# Editing a helical minibinder against a 4'-phosphopantetheinyl transferase superfamily protein

A tryptophan near the target's N terminus marked one end of the binding site, a long helical surface of hydrophobic and charged side chains. The target was a 4'-phosphopantetheinyl transferase superfamily protein from the Rhizobium/Agrobacterium group, or possibly one domain of it.

Target sequence: MLVNRAIGWGHKVSFVLEKHWERLLEEIAACEMAVREIEVDLRLRAMANNVNERELILLRRLKDEKADLLYRCLNLKEAFIALMRKNDLAAG

Starting minibinder, 85 residues: MSKEELLEQLRKIDGLLDEIAKSTGKLLAERILERRREDNPDDYSEDDEEVAEEFKERHLRKQKEFARDLIREMIREIFGEDDEE

Computed backbone of the complex, before any changes:
């Protein structure tokens, strides 16, 4: 039973956002896991003897790309959280 | 929050999902190619590039399907149907 337009709208949006937040987190975690597997491999290679200059350049590039991807994942999480927070403030 | 503001934020989220999918697919494909070159430096072939590209494209397709489903379901559940189209 929705007693107030603003309360009903805000609660409806909140319910939907929270439901899909879990789905989003699972997808982001899958991406982050794939990146962590690459990072582990790169760290093992970097610890090996005989790492040449080409491999060092490659490792730095992949490390930068990994950092950029993780930053994008953080931005997505923060954007969704900000949306939920903004909706909660409007509802409360 | 207005309906217009909510839709703008959902569009922003969709864009971020797209960027993540592209970045992840690229990183994985590049890693596959580099691994194959390091393991078999004299055995490079067009098949290696096709495998990496296929993996990237499959990842992109899967991620776009996720994003499309996520955004469309949120819009449908919040606005009650597909009348926003």
């Amino acid at each position: 039973m929705l007693v107030n337009r603003a309360i009903g709208w805000g609660h409806k949006v909140s319910f939907v956002l929270e439901k899909h937040w879990e789905r989003l987190l699972e997808e982001i975690a899958a991406c982050e896991m794939a990146v962590r597997e690459i990072e582990v491999d790169l760290r093992l290679r970097a610890m090996a003897n005989n790492v040449n200059e080409r491999e060092l350049i490659l490792l730095r590039r992949l490390k930068d790309e990994k950092a950029d991807l993780l930053y994008r994942c953080l931005n997505l999480k923060e954007a969704f959280i900000a949306l939920m927070r903004k909706n909660d403030l409007a509802a409360g | 929050m207005s309906k217009e503001e909510l839709l703008e934020q959902l569009r922003k989220i969709d864009g971020l999902l797209d960027e993540i999918a592209k970045s992840t697919g690229k990183l994985l494909a590049e890693r596959i190619l580099e691994r194959r070159r390091e393991d078999n430096p004299d055995d490079y072939s067009e098949d290696d590039e096709e495998v990496a590209e296929e993996f990237k494209e499959r990842h992109l397709r899967k991620q776009k399907e996720f994003a499309r489903d996520l955004i469309r379901e949120m819009i449908r559940e919040i606005f009650g149907e597909d009348d926003e189209e």

All structures and binding effects were computed rather than measured, so however plausible, they remain predictions.

## Variant 1: I13V, M74F, I78S

These binder edits gave a large predicted loss against the starting design. Originally, I13 had met target L76 and F80, M74 target V16, H20 and F80, and I78 target W9, V13 and V16. No reliable pose emerged, so weakened hydrophobic packing was only a possible explanation.

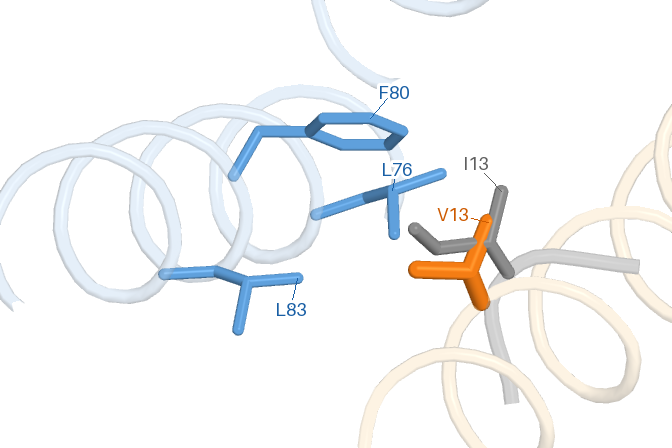
I13V beside target L76, F80 and L83, with the old side chain gray, the new one orange and target residues blue. The close-ups each come from a single predicted structure, whose polar contacts are dashed; only those that persist from model to model count as bonds in the text.

## Variant 2: K26V, L27F, R31E

This set was predicted to destabilize the complex. Binder E31 paired with target R45, but replaced a salt bridge to target D41 with like-charge proximity. F27 reached more target residues than leucine had, while position 26 still only grazed target E65. Repulsion or aromatic crowding may have outweighed the added contact.

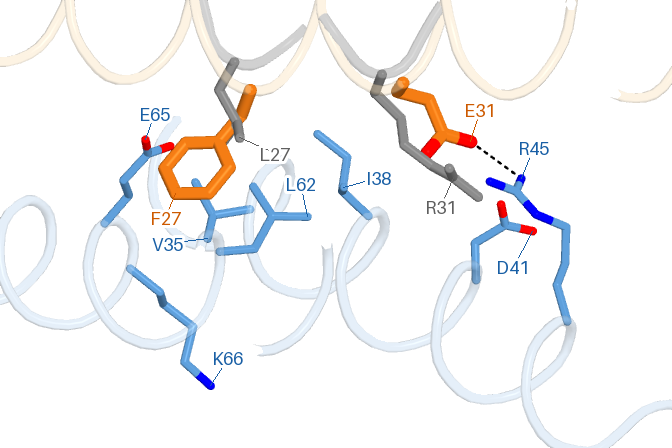
L27F and R31E among target V35, I38, D41, R45, L62 and E65.

## Variant 3: I20Y, E30R, I78D

A large predicted loss followed, with no dependable pose. Binder I20 had nestled among target L69, R72, C73 and L76, where tyrosine may have been too bulky. D78 put charge where isoleucine had covered a hydrophobic patch. Either could have masked any benefit from R30 near target E65.

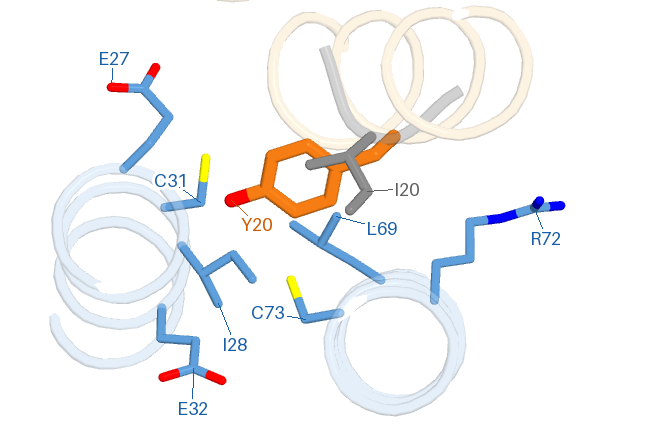
I20Y laid onto the earlier pose, near target C31, L69, R72 and C73.

## Variant 4: I13V, L17E, E77Q

The edits were predicted to destabilize the complex severely, and the binder could not be placed reliably. Binder L17 had lain against target L24 and L76, probably poor surroundings for a carboxylate. Neutral Q77 could not preserve the salt bridge to target K19, and V13 shortened a hydrophobic side chain.

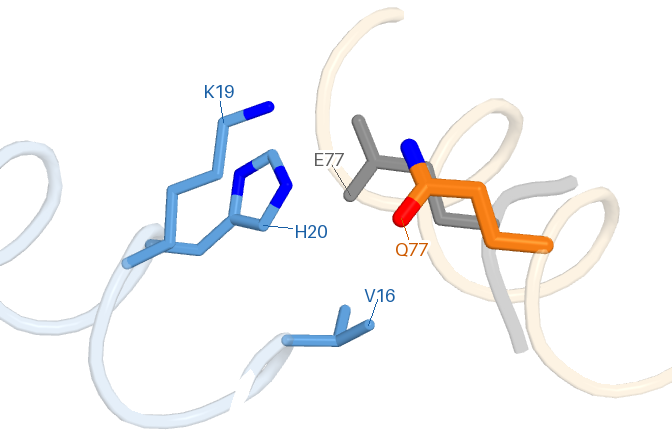
E77Q laid onto the earlier pose, beside target V16, K19 and H20.

## Variant 5: M1V, L16K, D39N

Predicted binding was essentially unchanged, and the starting design remained the current lead. Binder V1 lost target L83 but added a backbone hydrogen bond to target N87. K16 kept target L76, reached A79 and hydrogen-bonded to N75, its long chain apparently standing in for leucine. Position 39 made no lasting contact.

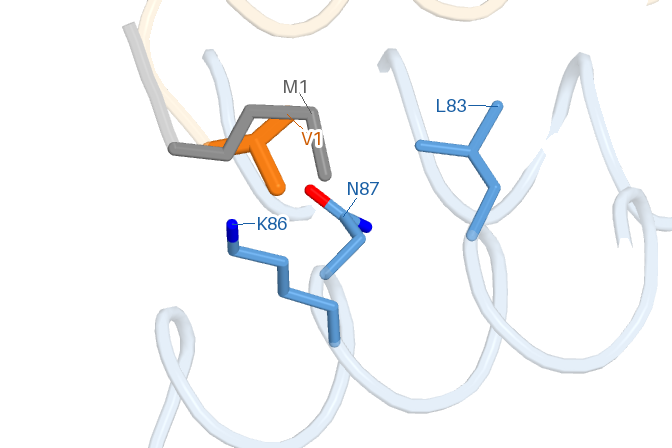
M1V beside target L83, K86 and N87.

## Variant 6: E5D, K26H, R31L

The predicted loss was large. Binder D5 lost the salt bridge to target K86, and H26 had no steady partner. The pose shifted, with L31 lying against target E55, L58 and L59 instead of I38 and D41. Losing widely separated salt bridges may have let the first helix slide.

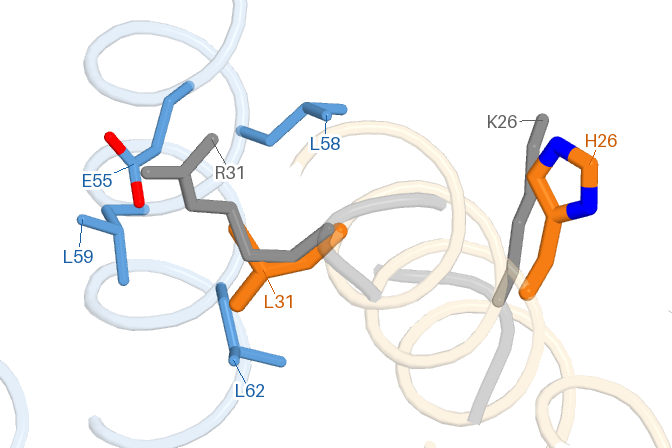
R31L and K26H near target E55, L58, L59 and L62, with the old binder laid onto the new pose.

## Variant 7: K3P, R31F, D69R

This combination was predicted to be about neutral. Binder F31 kept contact with target I38 and D41, shedding both a salt bridge and the like charge near target R45. P3 settled against target W9, while R69 turned attraction to target R23 into likely repulsion. These effects may have cancelled.

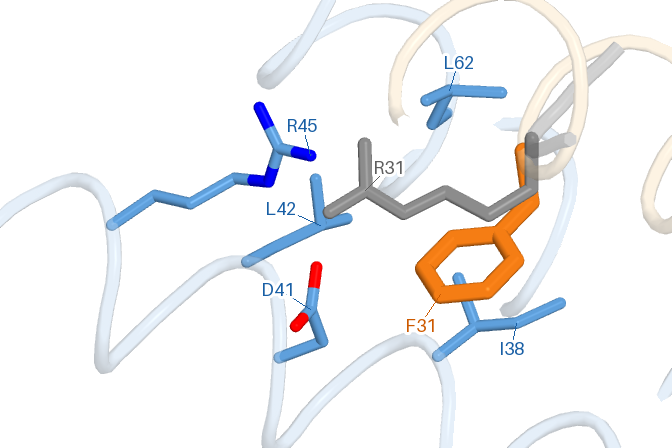
R31F among target I38, D41, L42, R45 and L62.

## Variant 8: F66E, E73H, E77T

These edits brought a large predicted loss and no trustworthy pose. On the binder's second helix, F66 had covered target L24 and E27, while E73 and E77 had paired with target R23 and K19. Removing those bridges and placing an acid near target E27 plausibly undermined that helix's attachment.

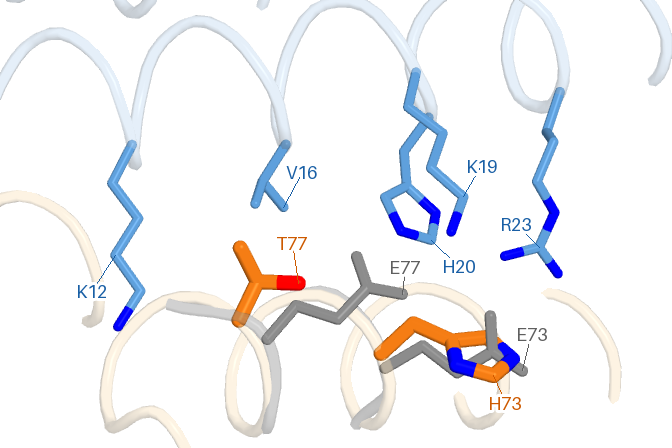
E77T and E73H laid onto the earlier pose, near target V16, K19, H20 and R23.

## Variant 9: T24L, R31Y, E34D

The result was a predicted gain, and this variant became the current lead. Binder Y31 lay against target I38 and L42 and hydrogen-bonded to D41, suggesting that a ring with a polar tip suited this mixed patch. Binder D34 kept target L58 and gained salt bridges to R45 and R54, despite nearby target E55. Binder L24 reached target C31. No edit could be credited alone.

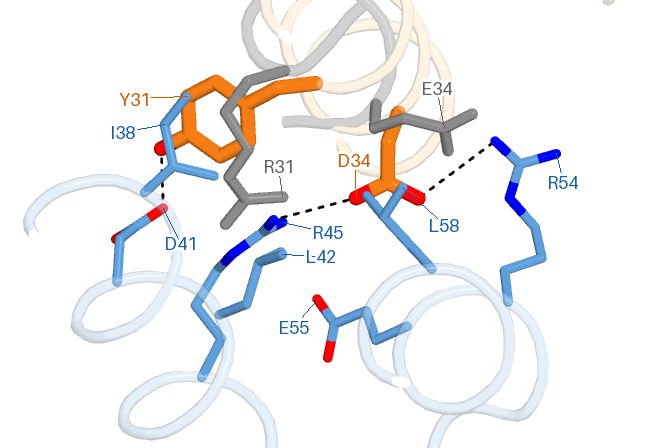
R31Y and E34D among target I38, D41, L42, R45, R54 and L58.

## Variant 10: L17M, L27I, M74I

Together these were predicted to stabilize the complex further, and all were carried forward. Binder M17 touched target L24 as well as L76, I27 added target E65, and I74 kept methionine's partners. Elsewhere, binder K26 formed a salt bridge with target E65, and binder E38 hydrogen-bonded to target N49. Reshaping the hydrophobic side chains may have seated both helices better.

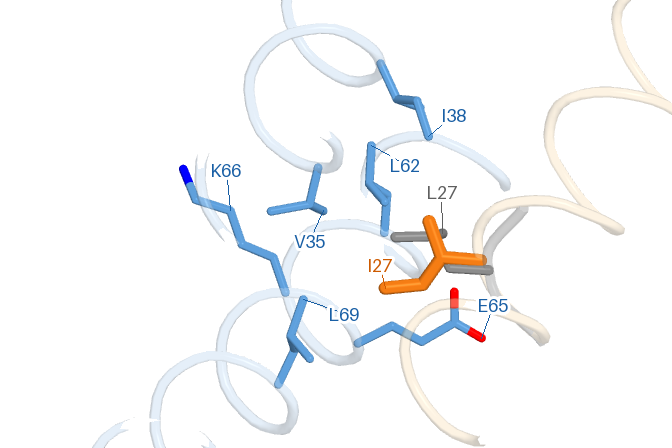
L27I among target V35, I38, L62, E65, K66 and L69.

## Variant 11: L6A, L10I, R37K

Against the current lead, this was a predicted loss. Binder A6 gave up leucine's contacts with target W9 and V13, and binder M1 lost its backbone hydrogen bond to that tryptophan. I10 stayed marginal and K37 remained near target R54, so the smaller residue 6 seemed the likeliest cause.

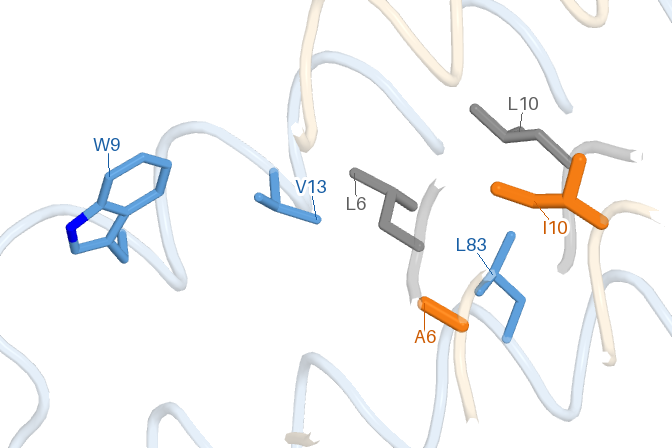
L6A and L10I beside target W9, V13 and L83.

## Variant 12: D34Q, I74F, I78V

This variant was predicted to destabilize the complex strongly. Binder Q34 lost the salt bridges to target R45 and R54. F74 left target H20 and F80 for V13 and L17, perhaps because its ring did not fit, and V78 lost the backbone hydrogen bond to target K12.

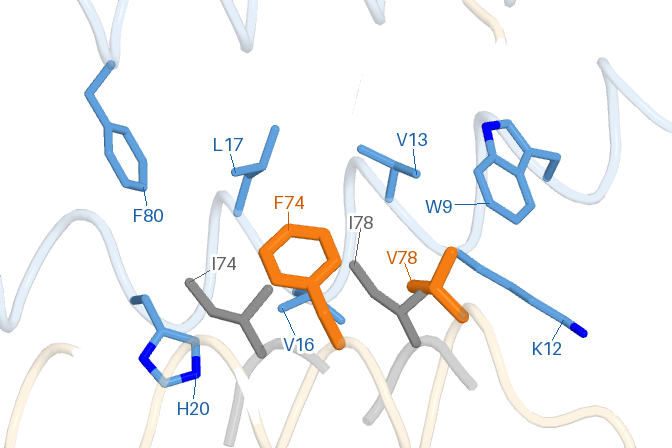
I74F and I78V among target W9, K12, V13, V16, L17, H20 and F80.

## Variant 13: I13A, E38D, E73P

A large predicted loss resulted, without a credible pose. Alanine probably could not fill binder I13's place against target L76 and F80, and proline may have distorted the second helix. The shorter D38 might also have fallen short of target R45 and N49.

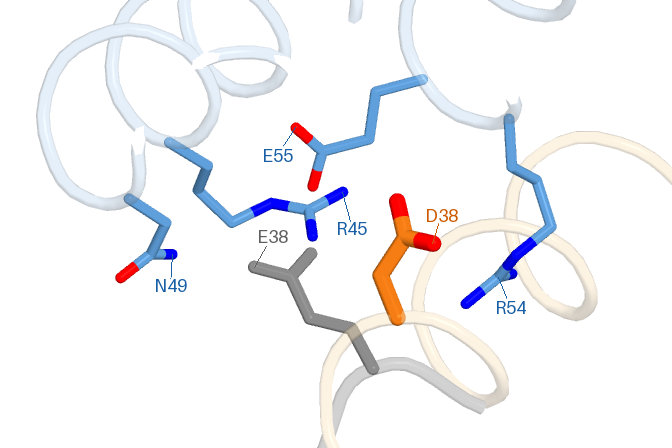
E38D laid onto the earlier pose, near target R45, N49, R54 and E55.

## Variant 14: Q9A, R37K, E77L

These edits produced a predicted loss. Binder L77 touched target K12 and V16 but lacked glutamate's salt bridge to target K19 and hydrogen bond to H20, suggesting that hydrophobic contact was a poor substitute. A9 retained target L83, and K37 had no steady contact.

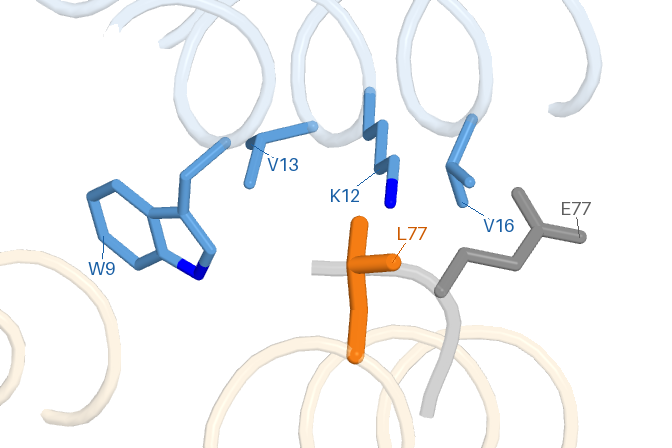
E77L near target W9, K12, V13 and V16, with the old binder laid onto the new pose.

## Variant 15: L70F, E73D, E77D

Predicted stability held level, and the current lead was kept. Binder D77 preserved glutamate's interactions, while D73 exchanged contact with target H20 for a salt bridge to R23. F70 added target L24 and F80, but binder M17 and F66 both lost that leucine, so packing was perhaps merely redistributed.

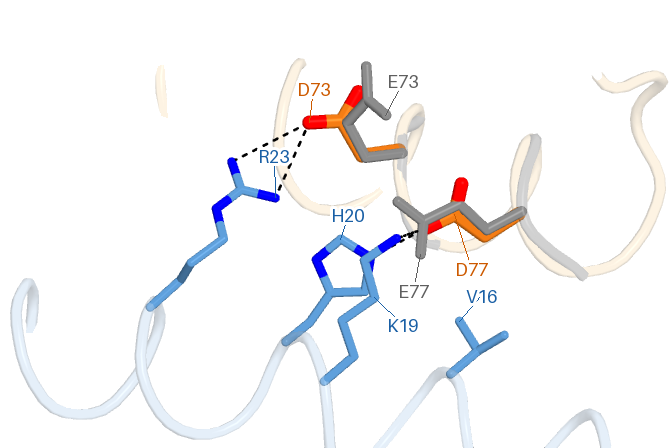
E77D and E73D beside target V16, K19, H20 and R23.

## Variant 16: I20V, D69R, I74M

There was no clear predicted change, and the edits were not retained. Binder V20 lost target C31, L69 and L76, R69 faced the like-charged target R23, and M74 kept the same partners. A new hydrogen bond from binder S23 to target D68 may have helped, though the contacts did not fully explain this tolerance.

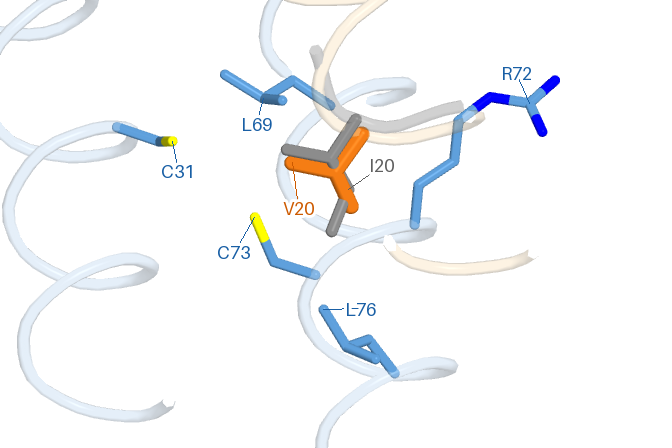
I20V among target C31, L69, R72, C73 and L76.

## The final design and the target's preferences

Variant 10 was the best design overall, carrying L17M, T24L, L27I, R31Y, E34D and M74I for a predicted gain over the start.

Final sequence: MSKEELLEQLRKIDGLMDEIAKSLGKILAEYILDRRREDNPDDYSEDDEEVAEEFKERHLRKQKEFARDLIREIIREIFGEDDEE

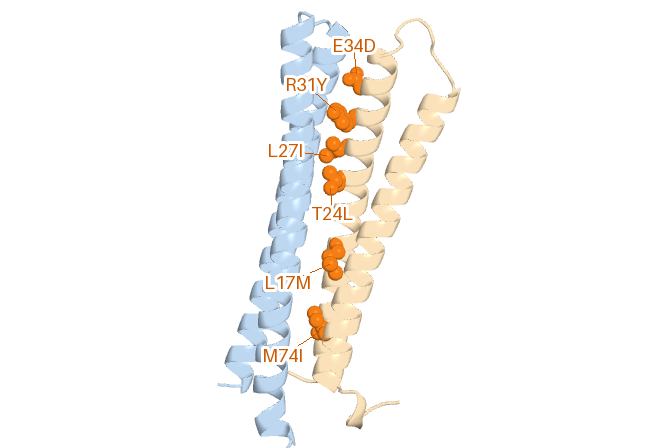
The final complex, with the target pale blue, the binder pale orange and side chains that differ from the start as orange spheres.

Because edits came in groups, preferences at single positions remained inferences. The predictions favored a hydrophobic stripe at binder positions 13, 17, 20, 24 and 27, with binder L6 and I78 covering target W9 and V13. They also favored isoleucine or methionine at 74, flanked by large hydrophobic residues at 66 and 70. Around this core they favored tyrosine at 31 for target I38, D41 and L42, aspartate at 34 for target R45 and R54, and either acid at 77 for target K19 and H20. The salt bridge from binder position 69 appeared dispensable.

The predictions disfavored sets that shrank binder residues 6, 13 or 78, put acids at 17, 31, 66 or 78, placed aromatic rings at 20 or 74, neutralized 34 or 77, or introduced proline into the second helix.